The surface covered by the binder lay on a DUF2384 domain-containing protein from Rhodohalobacter sp. SW132. It was a largely helical face with a greasy groove at its middle, a basic and polar rim on one side, and an acidic and aromatic patch toward the end of the chain. The sequence may represent one domain of the protein.

Target sequence: MLMSEYPSNNIFRDAGVAYVSQNEAEKVKMVRAGLLKESIEKLSEITSISVKDLVTVLPVSERQFNRYDSNTRLKKDLSEHVLIIADVLLKGTDVFGSPEKFKTWVFTPNTALGSEKPFTLLDTSFGAALVTDLLGRIEHGVYS

The binder was a helical miniprotein of 92 residues, and its first helix made nearly all the contacts.

Starting design: MSEEEKKEKRKKELFELKLALSQQRLKVRKSAFLKSLAFSLLMQDRKENGEGKDKEKTKALRRKKKKTAEEFEKESEELLAKIEAVEELMKQ

Here is the predicted structure of the unmutated complex.
Amino acid sequence: MLMSEYPSNNIFRDAGVAYVSQNEAEKVKMVRAGLLKESIEKLSEITSISVKDLVTVLPVSERQFNRYDSNTRLKKDLSEHVLIIADVLLKGTDVFGSPEKFKTWVFTPNTALGSEKPFTLLDTSFGAALVTDLLGRIEHGVYS
Amino acid sequence: MSEEEKKEKRKKELFELKLALSQQRLKVRKSAFLKSLAFSLLMQDRKENGEGKDKEKTKALRRKKKKTAEEFEKESEELLAKIEAVEELMKQ
């Protein structure tokens, strides 16, 4: 009954996207079109993490990134990774309740992650998944 | 079912409701971010391919953004009401 009471953005929406949420379908379209460079600037604003730091975990060199104009369309792999890290960073901000607390945690070496900074793991989708899992464990501890 | 079992069931229900509310609020923030990016892409596409070509598409996107925000707000209010109801039962 609980599952039937919640609106679902997932597998039962449209025949053409029967197994994906509306947000995930939108991500596919946006990545195929190519995000604008300003997407990274917007992510920096809402997370309070500098553009310079964000670029260190994105598949683009700082030199190449600095040549882009705000309306430059990003390559597919860069566009996709921006959305991958956005999901993690927004979750982290919500779990810690403030951008400042999350920034301290995400840039502090963490023994649960082999003494790596959680932020540095965001350079791959596998690392992003590890950080997401750790944030989930922290969140459960807050509400238990 | 004993009173202790009822109390434990309510505590678990409260935990799950609070977690669901947190996850719903995250959905709102993620959706707002994506819609902001989608809008910027639409505006840039119109600039590259000519004004007015997608005036109908722009209007549709604004309606969809408003409807989605209203749906998320309603879901959040429903979860809050359920949390309050469970919390009231736990005071008894």

Binder F33 sat in the groove, against target L43, I46, A86 and L90. Binder L34, L37 and L41 lay nearby, around target K27, M30 and L35. Toward one end of the helix, binder F15 and L19 met target H140; toward the other, binder E48 paired with target R73. Every structure and every outcome described here was computed from modeled complexes, not measured. Each design was compared with the reference, the best design so far, which at first was the starting design.

## L19→Y and L37→A

The first design combined L19→Y and L37→A. It scored far below the reference, which was kept. In the reference, binder L19 packed against target E139 and H140, and binder L37 against target M30, L35 and S39. The model could not place the altered helix dependably. The smaller alanine probably left the contact around M30 and L35 underfilled, but the share of each swap is unknown.

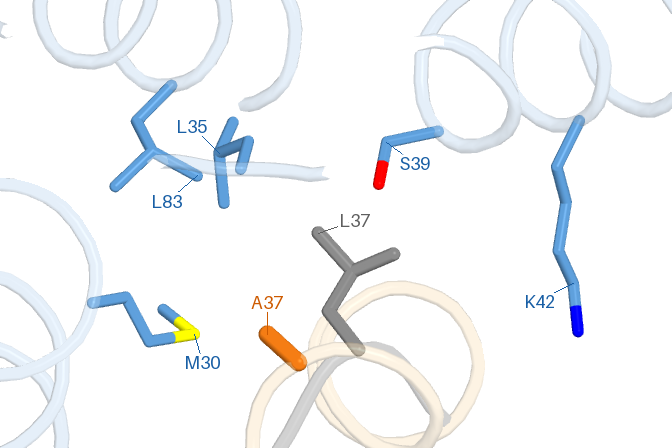
Close-up of L37→A on the binder, with the old side chain in gray, the new one in orange, and target residues M30, L35, S39, K42 and L83 in blue. Only one of the repeated predictions is pictured each time, with dashes for its possible hydrogen bonds; some don't hold up in repeat predictions, and the text doesn't count them.

## E48→R and K64→A

This design carried E48→R and K64→A. It scored level with the reference, which stayed in place. Binder E48 had formed a salt bridge with target R73; R48 could not, and only grazed target N71. K64, on the second helix, gave up a slight touch on target Q22. Binder Q44 gained hydrogen bonds to R73 and to the backbone of N71, which may have made up for the lost charge pair.

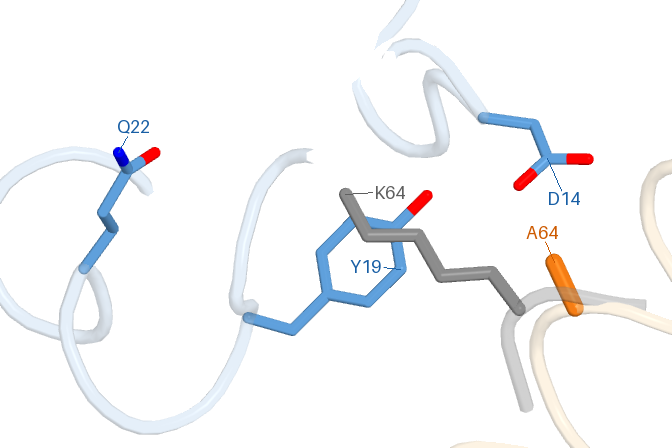
Close-up of K64→A on the binder, with target residues D14, Y19 and Q22.

## S22→D and L37→R

Here S22→D was joined to L37→R. The pair was predicted to diminish binding severely, and the reference did not change. Binder S22 had hydrogen-bonded to target E139 and rested on Y143, while L37 lay on M30, L35 and S39. No reliable arrangement emerged for either new residue. Aspartate would bring negative charge toward acidic E139, and arginine would bring charge to a mostly nonpolar contact; either could plausibly have done the harm.

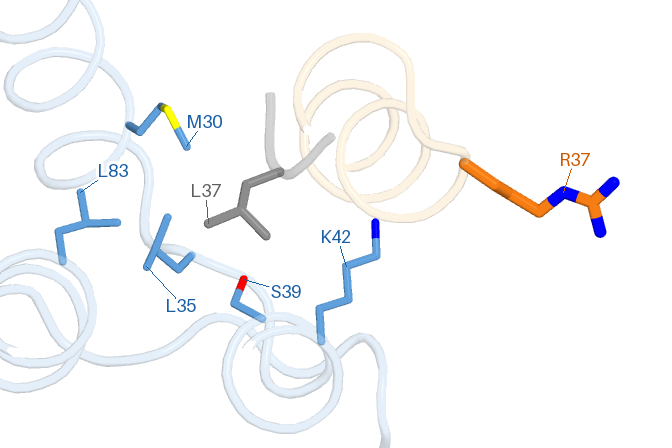
Close-up of L37→R, laid onto the earlier design's pose, with target residues M30, L35, S39, K42 and L83.

## R25→Q and E48→L

The swaps were R25→Q and E48→L. Together they were computed to be strongly unfavorable, so the reference was retained. Binder R25 had only brushed target D94, whereas E48 held its salt bridge with R73. The modeled interface became uncertain throughout. Leucine offers neither charge nor polarity to R73, a likely handicap, although losing that salt bridge had been tolerated in the earlier arginine design.

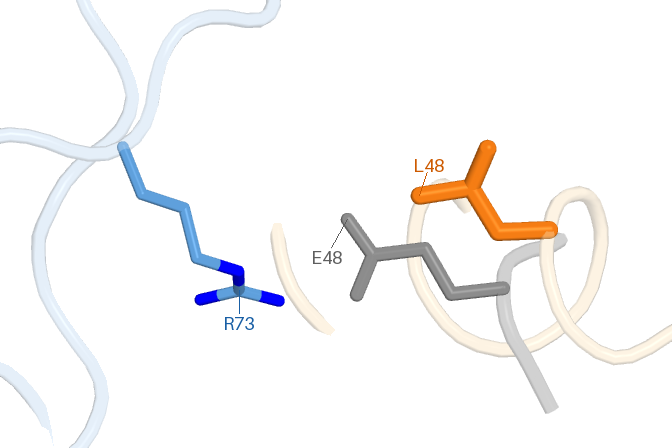
Close-up of E48→L on the binder, with target residue R73.

## R25→H and F72→H

In this design R25→H accompanied F72→H. By the score it was neither superior nor inferior to the reference, which remained. H25 kept the same faint touch on target D94 that R25 had made. Position 72, on the second helix, had no lasting contact with the target before or after. With so little resting on either side chain, a flat result was unsurprising.

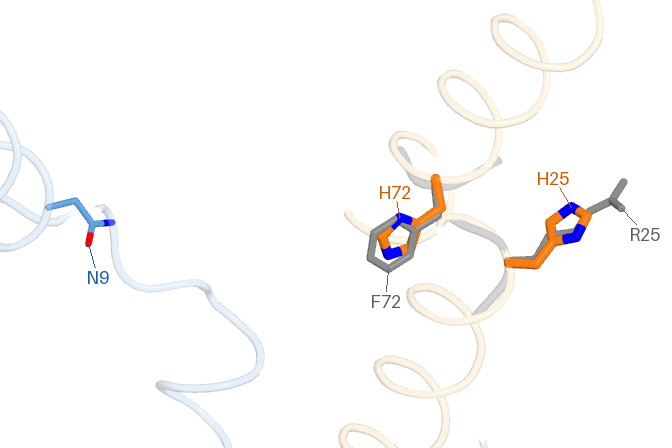
Close-up of R25→H and F72→H on the binder, with target residue N9.

## F33→Y and E48→Y

Two tyrosines were introduced, F33→Y and E48→Y. The result was far inferior by the score, and the reference stood. Binder F33 had packed on target K42, L43, I46, A86 and L90, and E48 had paired with R73. Neither tyrosine could be positioned with confidence. The added hydroxyl probably suited the nonpolar groove poorly, though the loss of charge at 48 may also have contributed.

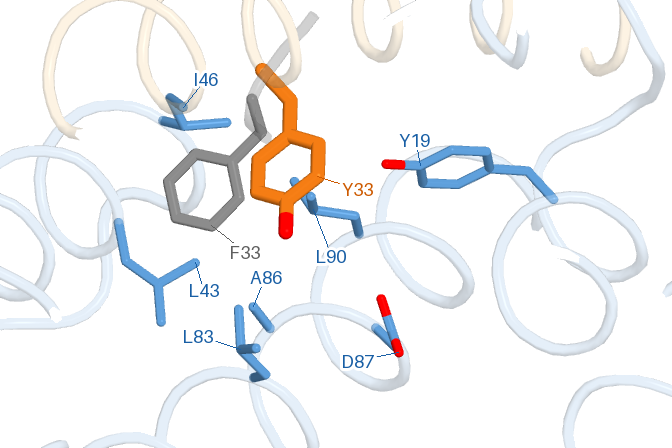
Close-up of F33→Y on the binder, with target residues Y19, L43, I46, L83, A86, D87 and L90.

## L37→V and Q44→E

L37→V was paired with Q44→E. This design scored far below the reference and was not carried forward. Before the swaps, L37 lay against target M30, L35 and S39, and Q44 against L36 and N71. Neither replacement had a trustworthy position in the model. Valine is smaller than leucine and probably filled less of the contact, but the new charge at 44 could equally have mattered.

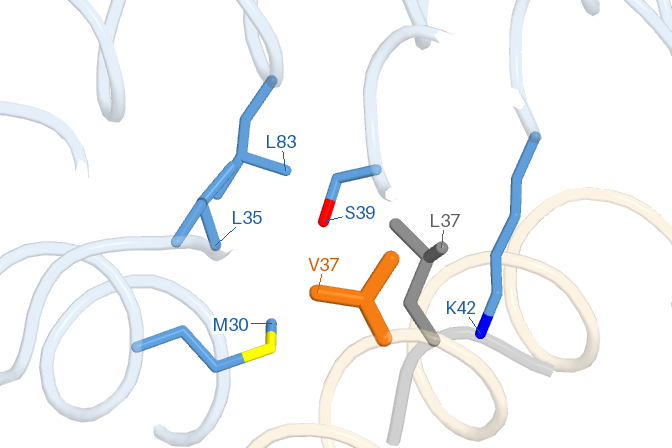
Close-up of L37→V on the binder, with target residues M30, L35, S39, K42 and L83.

## F15→R and A38→W

This design exchanged two side chains of very different size, F15→R and A38→W. It was predicted neither to boost nor to diminish binding appreciably, and the reference held. Binder F15 had packed on target H140, Y143 and S144; R15 found no stable partner there. W38, in contrast, packed on M30, which A38 had scarcely reached. The large new nonpolar surface may have offset what was lost at 15.

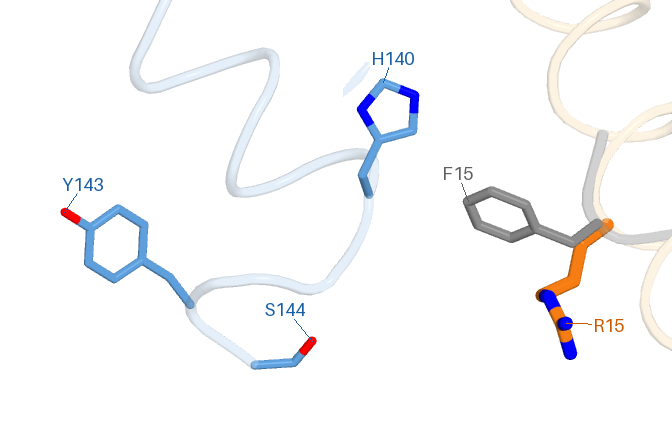
Close-up of F15→R on the binder, with target residues H140, Y143 and S144.

## F33→L and K47→M

F33→L was tried with K47→M. The combination was computed to be highly unfavorable, leaving the reference as it was. F33 had filled the groove formed by target L43, I46, A86 and L90, beside K42; K47 had made only a glancing contact with N71. The complex could no longer be modeled with assurance. Leucine is nonpolar but smaller and not aromatic, so it probably filled the groove less well.

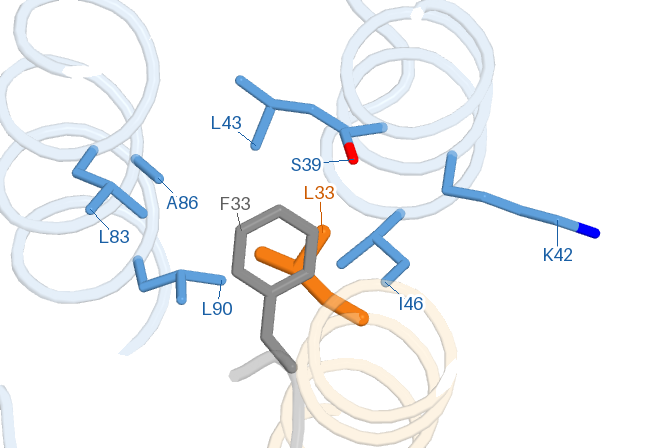
Close-up of F33→L on the binder, with target residues S39, K42, L43, I46, L83, A86 and L90.

## F15→V and F33→L

Both phenylalanines were shortened, F15→V and F33→L. The design was again far inferior by the score, and the reference was kept. F15 had contacted target H140, Y143 and S144, and F33 had occupied the groove around L43 and I46. Neither contact could be recovered reliably. Two aromatic side chains were lost at once, a probable cause, but this design could not tell them apart.

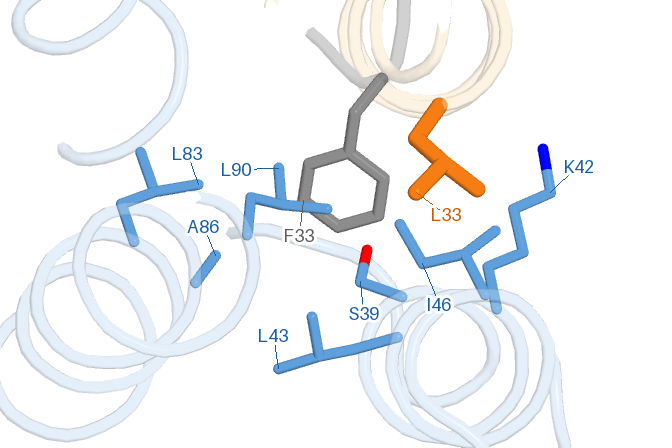
Close-up of F33→L, laid onto the earlier design's pose, with target residues S39, K42, L43, I46, L83, A86 and L90.

## L34→V and S36→A

The neighboring swaps L34→V and S36→A were made together. They were predicted to diminish binding greatly, and the reference was unchanged. Binder L34 had packed on target N23 and K27, while S36 had hydrogen-bonded to K42 through both its backbone and its side chain. The model settled on no dependable interface. Alanine cannot make the side-chain hydrogen bond, which may have contributed, as may the smaller valine.

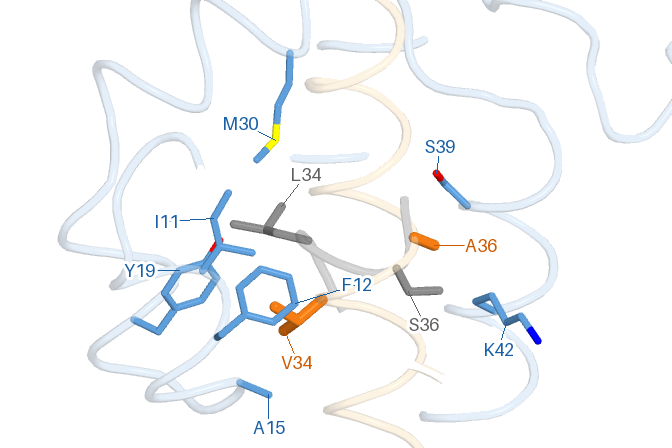
Close-up of L34→V and S36→A on the binder, with target residues I11, F12, A15, Y19, M30, S39 and K42.

## K35→N and S36→E

K35→N was combined with S36→E. The design scored above the reference, plainly though not dramatically, and took its place. E36 exchanged the hydrogen bonds of S36 for a salt bridge with target K42. N35 lost a faint touch on Q22, and binder K64 gained a salt bridge with target E26. Opposite charge facing K42 probably helped, although the two swaps were not tested apart.

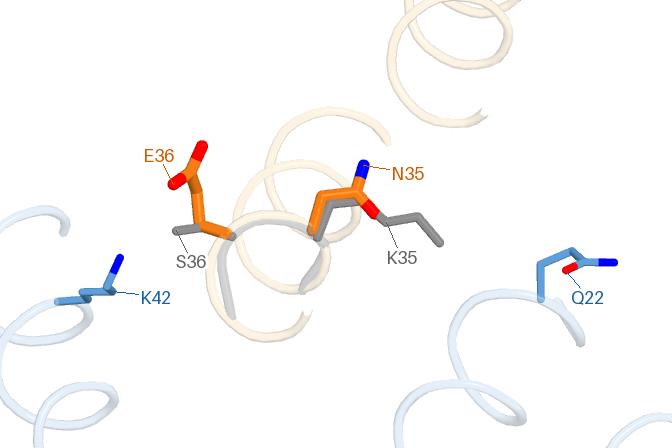
Close-up of S36→E and K35→N on the binder, with target residues Q22 and K42.

## K30→F and L37→R

On the updated reference, K30→F was tried with L37→R. The outcome was far below it, and neither swap was kept. Binder K30 had packed on target D87, and L37 on M30, L35 and S39. Both replacements lacked a credible placement. Phenylalanine cannot complement the charge of D87, and arginine is poorly matched to the nonpolar M30 and L35; either mismatch may have been responsible.

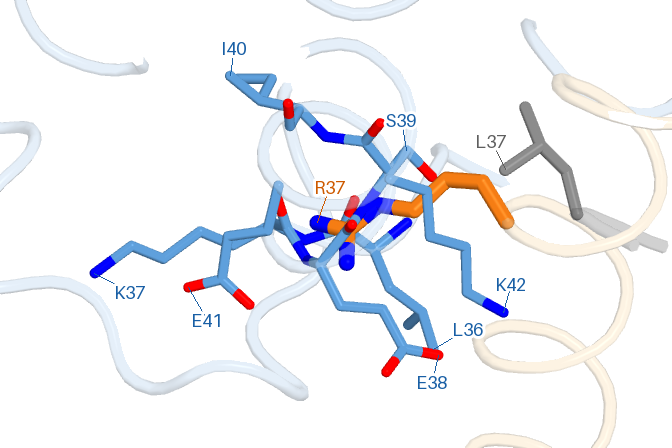
Close-up of L37→R, laid onto the earlier design's pose, with target residues L36, K37, E38, S39, I40, E41 and K42.

## K18→E and L34→F

K18→E and L34→F formed the next pair. It was inferior by the score, though not drastically, and the reference stayed. F34 reached target K27, L83 and D87, and binder K30 gained a salt bridge with D87. Against that, E18 lost the packing of K18 on Y143, S22 lost its hydrogen bond to E139, and L37 drew away from M30. The larger phenylalanine may have gained its contacts at its neighbors' expense.

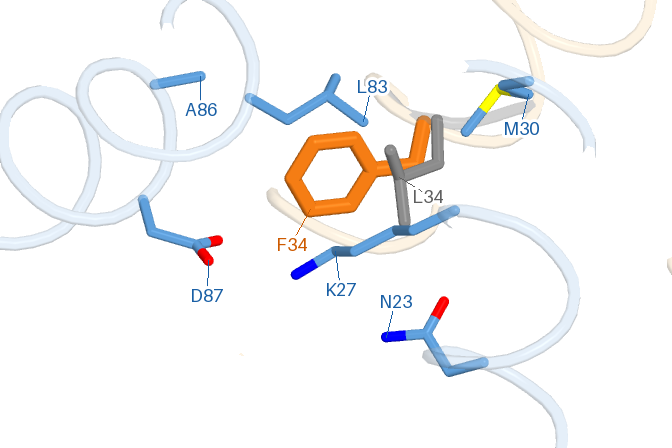
Close-up of L34→F on the binder, with target residues N23, K27, M30, L83, A86 and D87.

## L26→R and Q44→A

This design joined L26→R to Q44→A. It was computed to be unfavorable, moderately so, and was set aside. R26 formed salt bridges with target D94 and E139, but gave up the packing of L26 on L90. A44 still touched L36, without the contact Q44 had made with N71. The new charge pairs evidently did not compensate for the whole; lost nonpolar contact is one plausible reason.

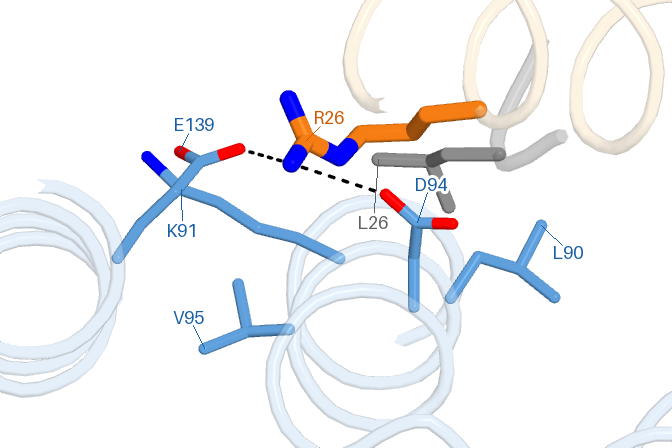
Close-up of L26→R on the binder, with target residues L90, K91, D94, V95 and E139.

## E36→S and L41→Q

E36→S returned position 36 to its original serine, alongside L41→Q. The pair was predicted to boost binding, by a plain margin, and became the reference. S36 regained its backbone and side-chain hydrogen bonds to target K42 in place of the salt bridge. The side chain of Q41 hydrogen-bonded to the backbone of M30 and G34 while still packing on M30 and L35. Glutamine's mix of polarity and length probably suited this edge.

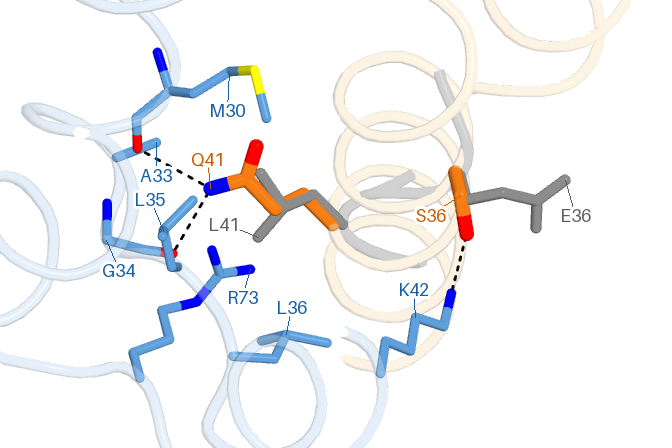
Close-up of L41→Q and E36→S on the binder, with target residues M30, A33, G34, L35, L36, K42 and R73.

## A69→D and E71→A

Both swaps, A69→D and E71→A, fell on the second helix. The design scored far above the reference and replaced it. Neither residue had a lasting target contact before or after, so direct contacts do not explain the gain. The modeled pose shifted: binder F15 reached V142 and R25 formed a salt bridge with D94, while K18 left Y143 and S22 lost its bond to E139. How the swaps caused this remains unclear.

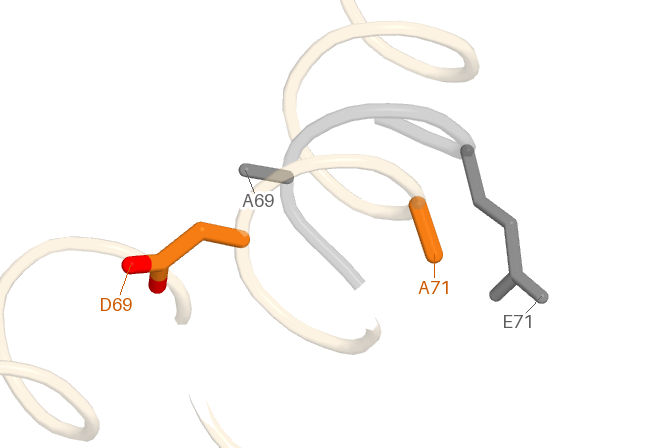
Close-up of E71→A and A69→D, with the old binder laid onto the new pose and no target residue close enough to be drawn.

## K67→G and M90→K

K67→G was tested with M90→K, again on the second helix. The design was far inferior by the score, and the reference was preserved. K67 had not touched the target steadily, and M90 had only skimmed target Y143. Even so, confidence in the whole modeled interface was lost. Glycine is flexible and tends to weaken helices, which may have mattered more than any lost contact.

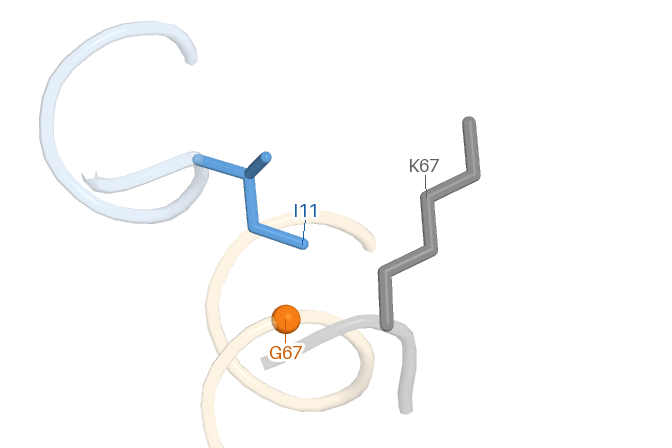
Close-up of K67→G, laid onto the earlier design's pose, with target residue I11.

## The final design and what the target favored

The best design overall was the one that introduced A69→D and E71→A. It also carried K35→N and L41→Q, with serine at 36, and was predicted to be far superior to the starting design.

Final design: MSEEEKKEKRKKELFELKLALSQQRLKVRKSAFLNSLAFSQLMQDRKENGEGKDKEKTKALRRKKKKTDEAFEKESEELLAKIEAVEELMKQ

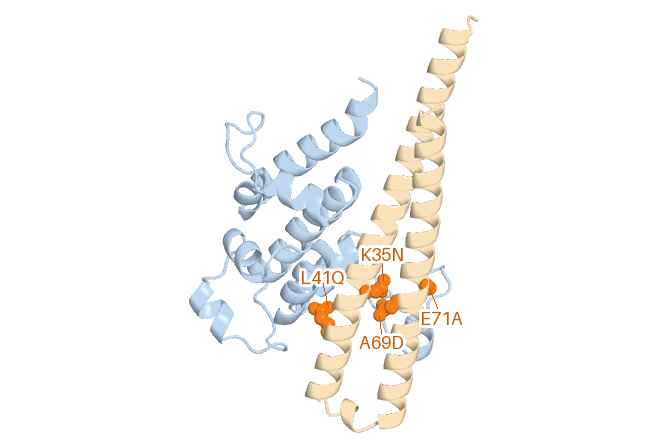
The whole final complex, with the target in pale blue, the binder in pale orange, and side chains that differ from the start shown as orange spheres.

The predictions favored a first helix with a nonpolar center. At 33 they favored phenylalanine in the groove of target L43, I46 and A86; designs with tyrosine or leucine there all failed. At 37 they favored leucine, since alanine, valine and arginine each appeared in failed designs. Leucine at 34 also looked preferable to valine or phenylalanine. All these swaps had partners, so the evidence is suggestive rather than clean.

Around the center, polar matches mattered. Serine or glutamate at 36 could engage target K42, and glutamine at 41 could reach the backbone of M30 and G34. Arginines at 25 and 29 faced D94, and acids at 45 and 48 faced R73. Position 48 tolerated arginine in one design, but leucine and tyrosine appeared only in failures. F15 packed on the aromatic patch, yet its replacement by arginine was tolerated alongside A38→W.

The predictions advised against shrinking or charging the central nonpolar residues, and against assuming that new salt bridges repay lost packing. They also advised care with the second helix, where swaps with little or no target contact accompanied both a large gain and a large loss.